The target is a DUF2007 domain-containing protein from Archaea.

Target sequence: MYRVFRLPPSRANALDLLLKDDLVGRQSIVSRDARSLGVAGDGTLVLVEGSDAGVGRAEALLKDIATVLPVSEAETAYGRFRSQDDDAASGMGLIFGV

Starting binder sequence: SAEEAEAVKTLRKATLQTAYDVRQAAENLPIEELDKAKANLLKRLADRIDRIFSDITSPEGKRLYDRLKTLIIGNMELFIKKVFGEKKKKEAQ

In silico complex, binder last:
């Protein structure tokens, strides 16, 4: 499962709460500035993807900090995150053979 | 194992995120902040790798972790040198 969170510009460093957590830190965590994704609004979008427990824990950690994107906005953002993975891989060469 | 395969998928995404962050740092930070940004980006990635693999205890999984960590950190250092080096050349003109 996945969820997309919006961190306000003043709270962008809250991403560290996710990265440091023993459960959430093992999940997929990707972040982009909302404007870089072409998504309305400001701040940072954070995609957390993995186990139901990991995603639920991420939501709990960010409860009073971030908003959870509604389903339709989350689906749009998820597609934008995936399309940008290919651009970010440019210049890294064949780092993964798996 | 399924746990190892999932960790590798997560590691790929974390590595791609770091590559993106490197390019953003080069675009957005002044040259005098790039050395600190490099250190922070590499430390963040190393800590991520350790956490992603933290519950993998088999000998095979630990060998995979060691090999991937060495490879990925080394390649990221080269990538950062390339990207930040290009920025430094550009601003020296």
């Amino acid at each position: 499962m996945y969820r997309v969170f919006r961190l306000p510009p003043s709270r962008a460093n809250a991403l560290d709460l996710l990265l440091k957590d023993d459960l959430v830190g093992r999940q997929s965590i990707v972040s982009r500035d909302a404007r870089s994704l072409g998504v309305a609004g400001d701040g940072t979008l954070v995609l957390v993807e993995g186990s139901d427990a990991g995603v639920g824990r991420a939501e709990a950690l960010l409860k009073d900090i971030a908003t959870v994107l509604p389903v339709s906005e989350a689906e749009t953002a998820y597609g934008r995150f995936r399309s940008q993975d290919d651009d970010a891989a440019s210049g890294m060469g064949l780092i993964f053979g798996v | 194992s399924a746990e190892e395969a999932e960790a590798v998928k997560t590691l790929r995404k974390a590595t791609l995120q770091t590559a993106y962050d490197v390019r953003q740092a080069a675009e957005n930070l002044p040259i005098e902040e790039l050395d600190k940004a490099k250190a922070n980006l590499l430390k963040r990635l190393a800590d991520r790798i350790d956490r992603i693999f933290s519950d993998i205890t088999s000998p095979e999984g630990k060998r995979l972790y060691d090999r991937l960590k060495t490879l990925i950190i080394g390649n990221m250092e080269l990538f950062i040198k390339k990207v930040f080096g290009e920025k430094k050349k550009k601003e020296a003109q």

All structures and outcomes here come from a prediction model, not from measurement, and real binding may differ.

## Mutant 1

What happens when the binder takes tyrosine in place of Leu11, methionine in place of Ala19, glutamine in place of Arg23 and histidine in place of Arg51?

The set is predicted to be harmful, so the starting design remains the incumbent. Originally, Leu11 rests on target Phe96, Ala19 meets target Met92 and Arg23 grazes the target. Arg51 hydrogen-bonds to the backbone of target Leu19 and Lys20 and forms a salt bridge with Asp22. The mutant cannot be placed reliably, and no single substitution can be blamed.

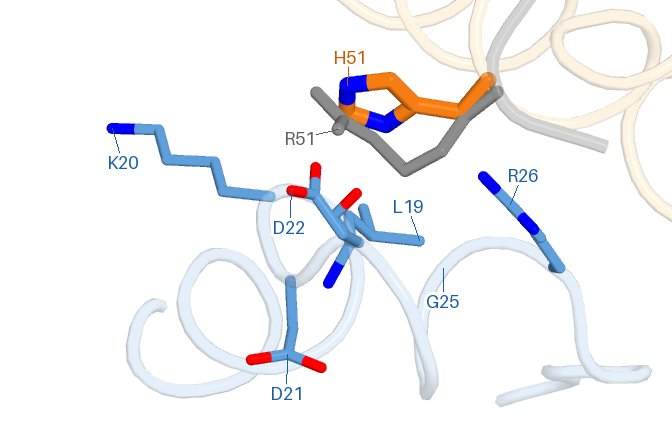
Histidine in place of binder Arg51 near target Leu19, Lys20 and Asp22, with the old side chain gray, the new one orange and the target's residues blue. Each close-up shows one of several predicted models, with close polar atoms joined by dashes; some don't hold up in repeat predictions, and the text doesn't count them.

## Mutant 2

What does valine in place of binder Thr10 do?

Predicted binding is stronger, and Val10 is carried forward. Threonine only brushes target residues 26 to 28, whereas valine settles against Gln27 and Ser28. Exchanging a hydroxyl for a methyl probably makes this spot on the first helix easier to bury.

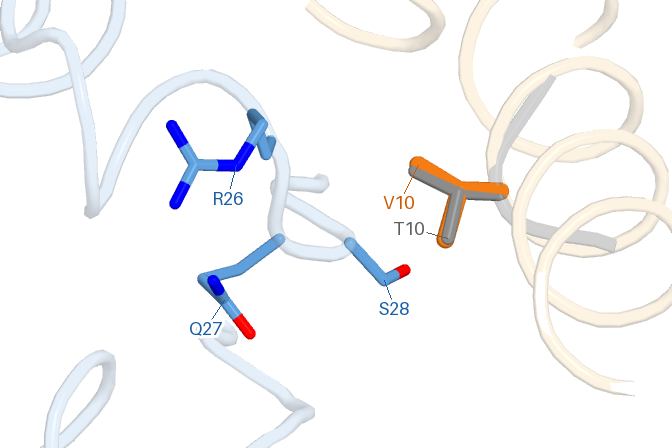
Valine in place of binder Thr10, beside target Arg26, Gln27 and Ser28.

## Mutant 3

How does the binder fare with valine in place of Gln17, lysine in place of Arg51 and proline in place of Phe79?

It is far inferior by the score and is dropped. No trustworthy complex emerges, but each substitution carries a risk. Valine cannot make Gln17's hydrogen bonds to target Arg32 and the Ser31 backbone. Lysine keeps arginine's charge with fewer hydrogen-bond donors. Proline removes a ring lying against target Met92 and Ile95 and may disrupt the third helix.

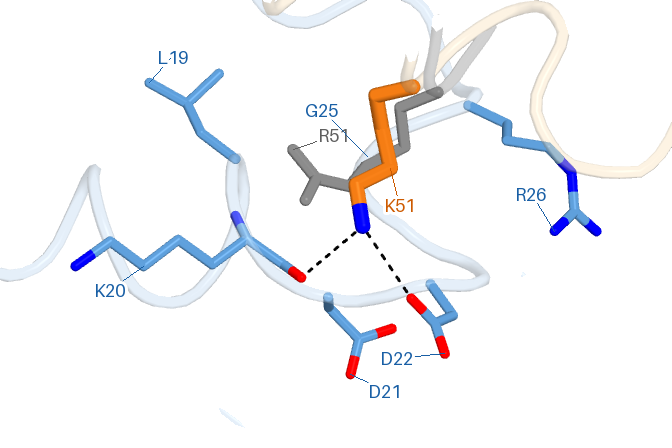
Lysine in place of binder Arg51, near target Leu19, Lys20 and Gly25.

## Mutant 4

What follows from valine in place of both Thr15 and Leu16, methionine in place of Ala19 and asparagine in place of Asp55 in the binder?

The combination is predicted to be helpful and becomes the incumbent. Thr15 touched target Phe96, while Val15 also reaches Met92 and Ile95. Val16 keeps target Ala88 and trades Asp85 and Ala89 for Met92, and position 19 shifts from target Met92 to Gly91 and Ile95. In a loop, Asn55 stays against target Arg26 without aspartate's salt bridge. A better nonpolar fit around the first helix may explain the gain, though no substitution is isolated.

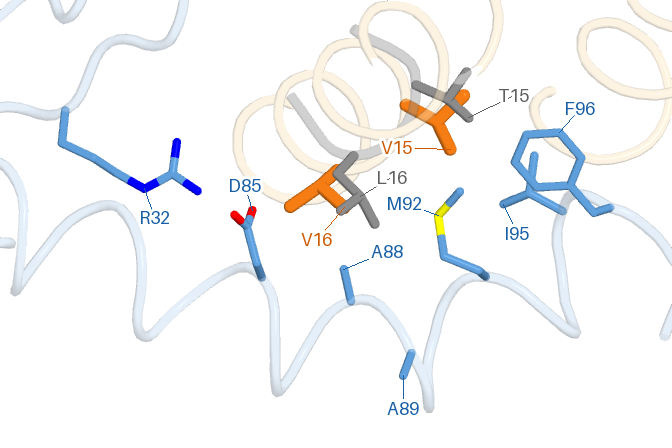
Valines in place of binder Thr15 and Leu16, with target Ala88, Met92, Ile95 and Phe96.

## Mutant 5

What is the effect of glutamine in place of binder Ile72?

Predicted binding weakens, so isoleucine stays. From the third helix, Ile72 touches target Ile95 and Phe96. Glutamine retains only Phe96, and binder Val15 also loses Ile95. A polar amide is probably a poor neighbor for this hydrophobic patch.

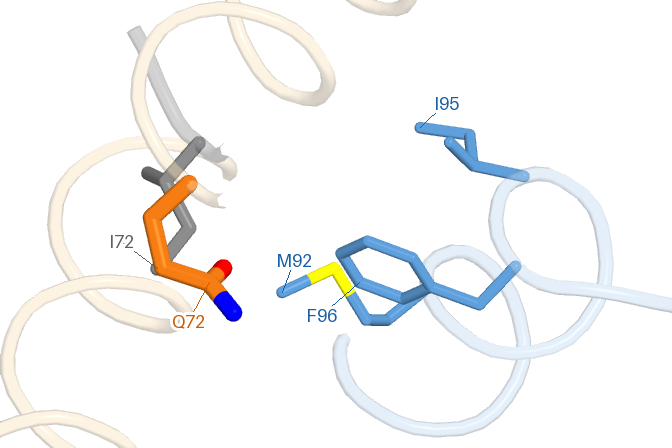
Glutamine in place of binder Ile72, near target Met92, Ile95 and Phe96.

## Mutant 6

What if the binder has glutamine in place of Met19, histidine in place of Arg51, valine in place of Leu71 and isoleucine in place of Phe79?

The mutant is predicted to be very harmful and is set aside. Gln19 keeps target Ile95 but loses Gly91, while Val71 and Ile79 retain target Phe96 and Ile95, respectively. His51 hydrogen-bonds to the target's Leu19 backbone instead of Lys20's, and gives up Gly25 and the Asp22 salt bridge. Shorter than arginine and mostly uncharged, histidine is a plausible cause, but the other substitutions may contribute.

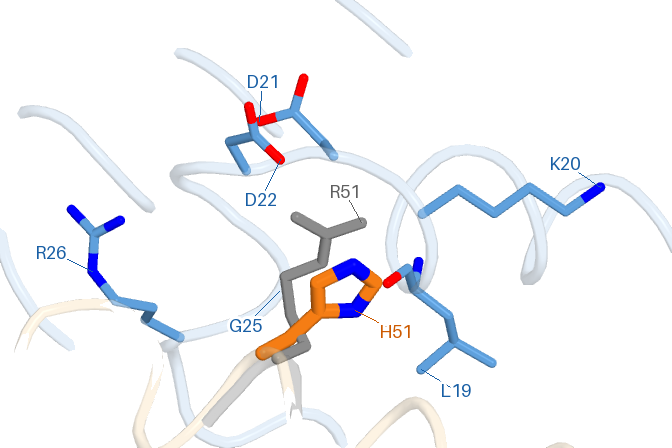
Histidine in place of binder Arg51, among target Leu19, Lys20, Asp22 and Gly25.

## Mutant 7

How does valine in place of binder Ile72 compare?

It is predicted to be harmless, with about the same score, and the incumbent keeps isoleucine. Valine still reaches target Ile95 and Phe96. Together with the glutamine result, this suggests that nonpolar character matters more here than one extra carbon.

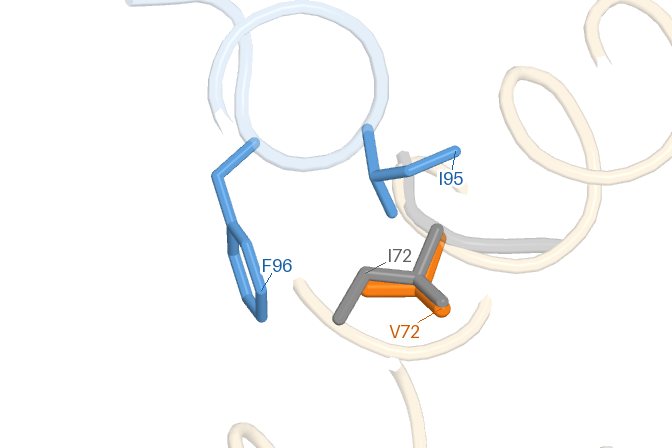
Valine in place of binder Ile72, beside target Ile95 and Phe96.

## Mutant 8

What comes of proline in place of Glu3, lysine in place of Arg12 and arginine in place of Lys90 in the binder?

This mutant is superior by the score, and all three substitutions are kept. Positions 3 and 90 have no lasting contact with the target before or after. Lys12 stays against target Phe96 but loses arginine's contact with Met92. The contacts do not explain the gain.

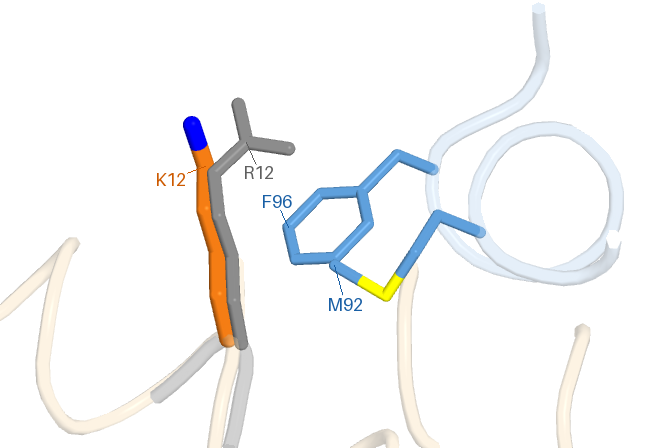
Lysine in place of binder Arg12, near target Met92 and Phe96.

## Mutant 9

How does the binder respond to proline in place of Arg44 and glycine in place of Arg51?

Predicted binding is much weaker, and the incumbent stands. Pro44 loses the salt bridge to target Asp16. Gly51 merely skims target Gly25 and Arg26, with neither the Asp22 salt bridge nor the hydrogen bond to the Lys20 backbone. Both residues also tend to destabilize helices, so the loss may reflect a weakened second helix as well as missing charges.

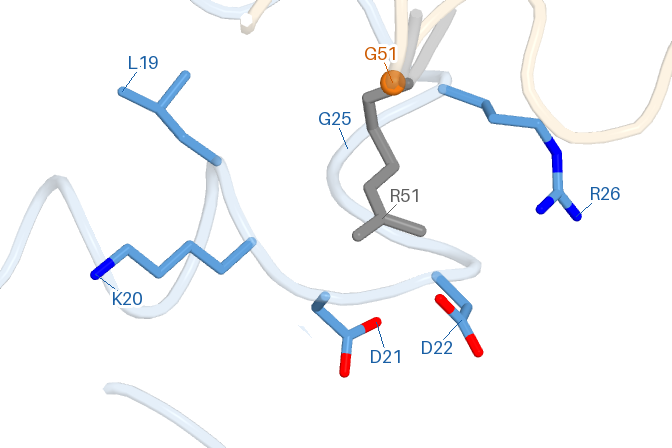
Glycine in place of binder Arg51, near target Lys20, Asp22, Gly25 and Arg26.

## Mutant 10

What does tyrosine in place of binder Arg51 do on its own?

It is predicted to be very harmful, so arginine stays. Tyrosine leans against target Lys20, but the backbone hydrogen bond, the Gly25 contact and the Asp22 salt bridge disappear. This substitution isolates position 51 and suggests that bulk cannot replace a long, positively charged hydrogen-bond donor. That fits the earlier mutants at this position.

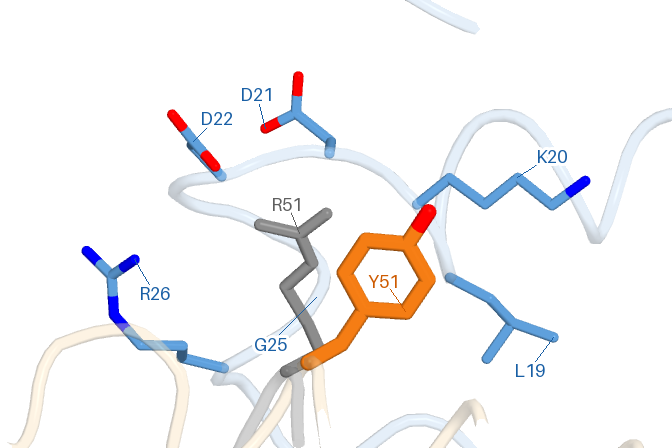
Tyrosine in place of binder Arg51, near target Lys20, Asp22 and Gly25.

## Mutant 11

What results from histidine in place of both Arg48 and Arg51, with tyrosine in place of Met76, in the binder?

The result is far inferior by the score and is discarded, with no dependable binding arrangement. In the incumbent, Arg48 lies against target Leu19 and hydrogen-bonds to the backbone of Gly25 and Gln27, while Met76 touches target Ile95. Histidine probably falls short of those backbone groups, although losing Arg51 could be enough to explain the result.

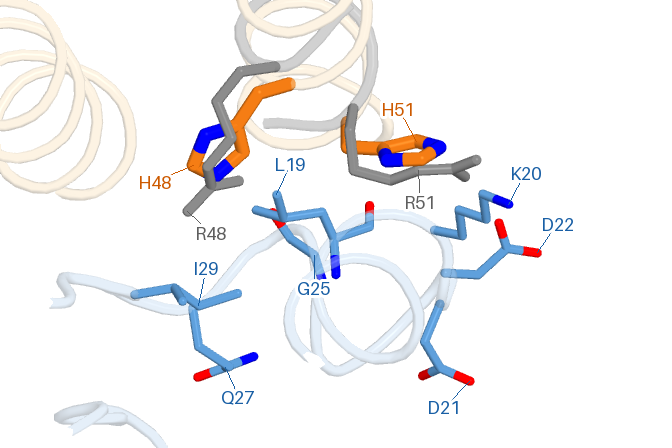
Histidines in place of binder Arg48 and Arg51, near target Leu19, Asp22, Gly25 and Gln27.

## Mutant 12

What about serine in place of Arg48 and phenylalanine in place of Leu68 in the binder?

Predicted binding falls sharply and the mutant's placement is uncertain, so neither is kept. Serine is likely too short for arginine's hydrogen bonds to the target backbone. Phenylalanine may also crowd the spot where Leu68 meets target Phe96, and the two effects cannot be separated.

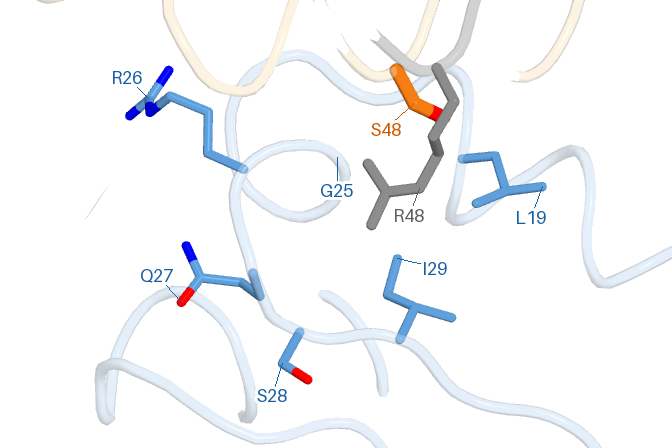
Serine in place of binder Arg48, near target Leu19, Gly25 and Gln27.

## Mutant 13

How does glutamate in place of binder Leu11 affect the complex?

The substitution is predicted to be harmful and is not retained. Leucine rests against target Phe96, whereas glutamate finds no stable partner. Binder Lys12 also loses Phe96, and Val15 loses target Ile95. A carboxylate is costly to bury and probably loosens this nonpolar cluster.

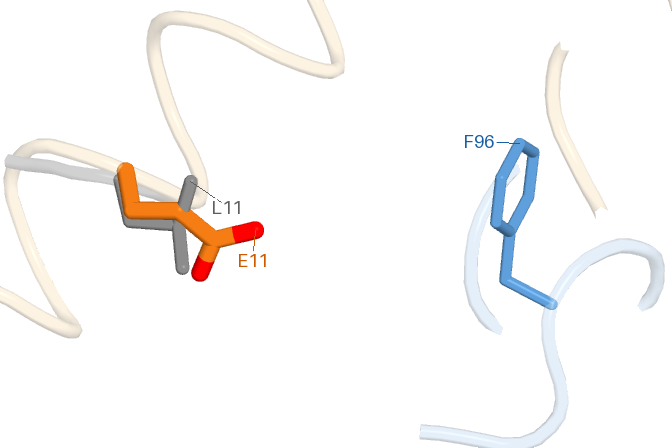
Glutamate in place of binder Leu11, near target Phe96.

## Mutant 14

What happens with leucine in place of Val10, lysine in place of Gln17, threonine in place of Arg48 and tyrosine in place of Asn75 in the binder?

By the score this mutant is far inferior, and the incumbent holds. With no credible complex, the causes can only be guessed. Leucine and tyrosine add bulk where Val10 meets target Gln27 and Asn75 hydrogen-bonds to the target's Ile95 backbone. Lys17 would bring a positive charge toward target Arg32, and Thr48 lacks arginine's reach.

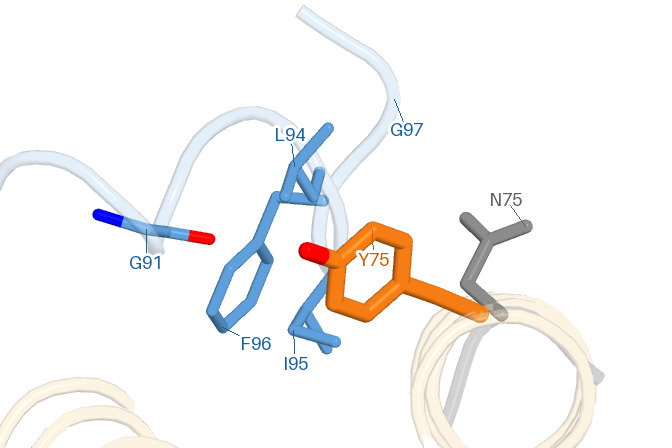
Tyrosine in place of binder Asn75, laid onto the earlier design's pose near target Leu94, Ile95 and Phe96.

## Mutant 15

What is the outcome of glutamate in place of binder Ile52?

Predicted binding is much weaker, with no reliable placement, so isoleucine remains. Ile52 has only slight contact with target Gly25 and Arg26, which hardly accounts for the loss. It may support the binder's own core or position neighboring Arg51, and a charge could upset either role.

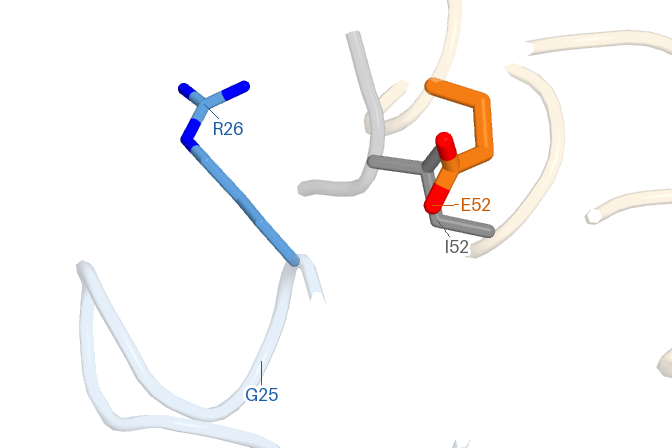
Glutamate in place of binder Ile52, near target Gly25 and Arg26.

## Mutant 16

How do aspartate in place of Lys13 and valine in place of Ile72 change the binder's standing?

The pair is predicted to be helpful and becomes the incumbent. Lys13 formed a salt bridge with target Asp85 but sat near the like charge of Arg82. Asp13 pairs with Arg82, hydrogen-bonds to target Ser28 and touches Val30. Binder Arg23 also gains a salt bridge to target Asp87, while Val72 has no steady target contact. Since Val72 alone made little difference in an earlier incumbent, the charge reversal is the likelier source of the gain.

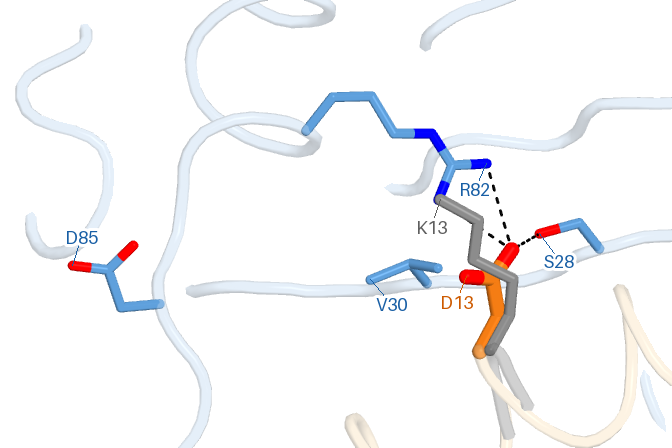
Aspartate in place of binder Lys13, among target Ser28, Val30, Arg82 and Asp85.

## Mutant 17

What follows from threonine in place of Leu11 and histidine in place of Asn75 in the binder?

The mutant is inferior by the score and is not adopted. Thr11 still touches target Phe96, and His75 adds target Met92 to asparagine's Ile95 contact. However, binder Arg23 loses its salt bridge, and Asp13 lies near the like charge of target Asp85. Those shifts, or threonine's smaller nonpolar surface, may explain the decline.

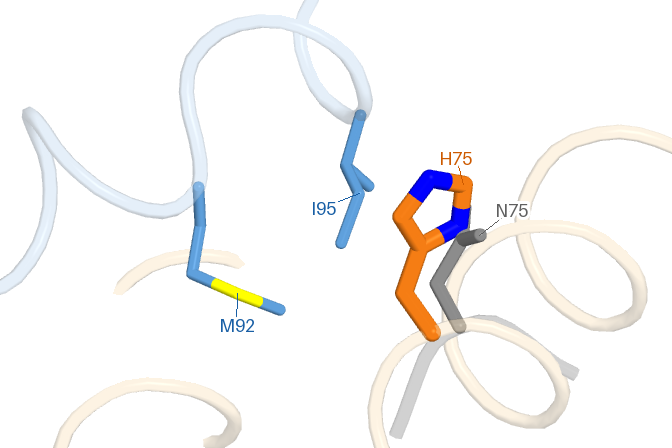
Histidine in place of binder Asn75, beside target Met92 and Ile95.

## What the predictions favor

The best design is mutant 16, which carries the substitutions of mutants 2, 4 and 8 as well. It is far superior to the start by the score, and its interface is predicted with confidence.

Final binder sequence: SAPEAEAVKVLKDAVVQTMYDVRQAAENLPIEELDKAKANLLKRLADRIDRIFSNITSPEGKRLYDRLKTLVIGNMELFIKKVFGEKKKREAQ

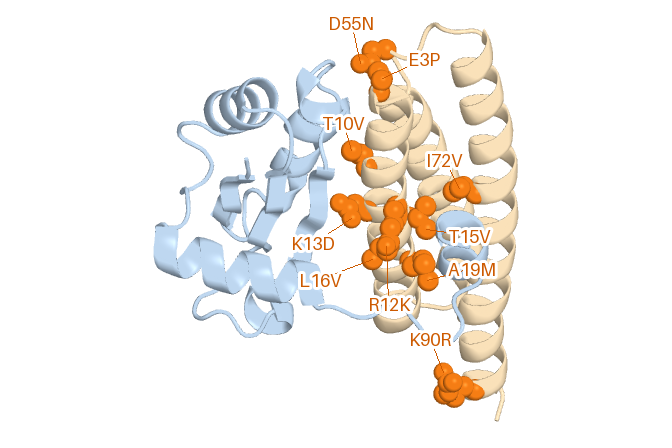
The whole final complex, with the target pale blue, the binder pale orange and the side chains that differ from the start as orange spheres.

On the binder's second helix, the predictions favor arginines: Arg44 for target Asp16, Arg48 for the target backbone at Gly25 and Gln27, and Arg51 for target Asp22 and the Lys20 backbone. Only Arg51 was tested alone, but every mutant that replaced any of them scored lower.

The first helix is best served by a compact, nonpolar Val10 against target Gln27 and Ser28, and an acidic Asp13 facing target Arg82. Polar partners complete this side: Gln17 for target Ser31 and Arg32, Tyr20 for target Ser36 and Arg23 for target Asp87.

Around target Ile95 and Phe96, the predictions favor mostly nonpolar surface, including binder Leu11 and Leu71, with Lys12 and Asn75 alongside and isoleucine or valine at 72. Val15, Val16 and Met19 are supported only as part of a group. The substitutions to avoid are acidic residues at binder positions 11 and 52, a polar amide at 72, replacements for the second helix's interface arginines and, probably, proline in the middle of a helix.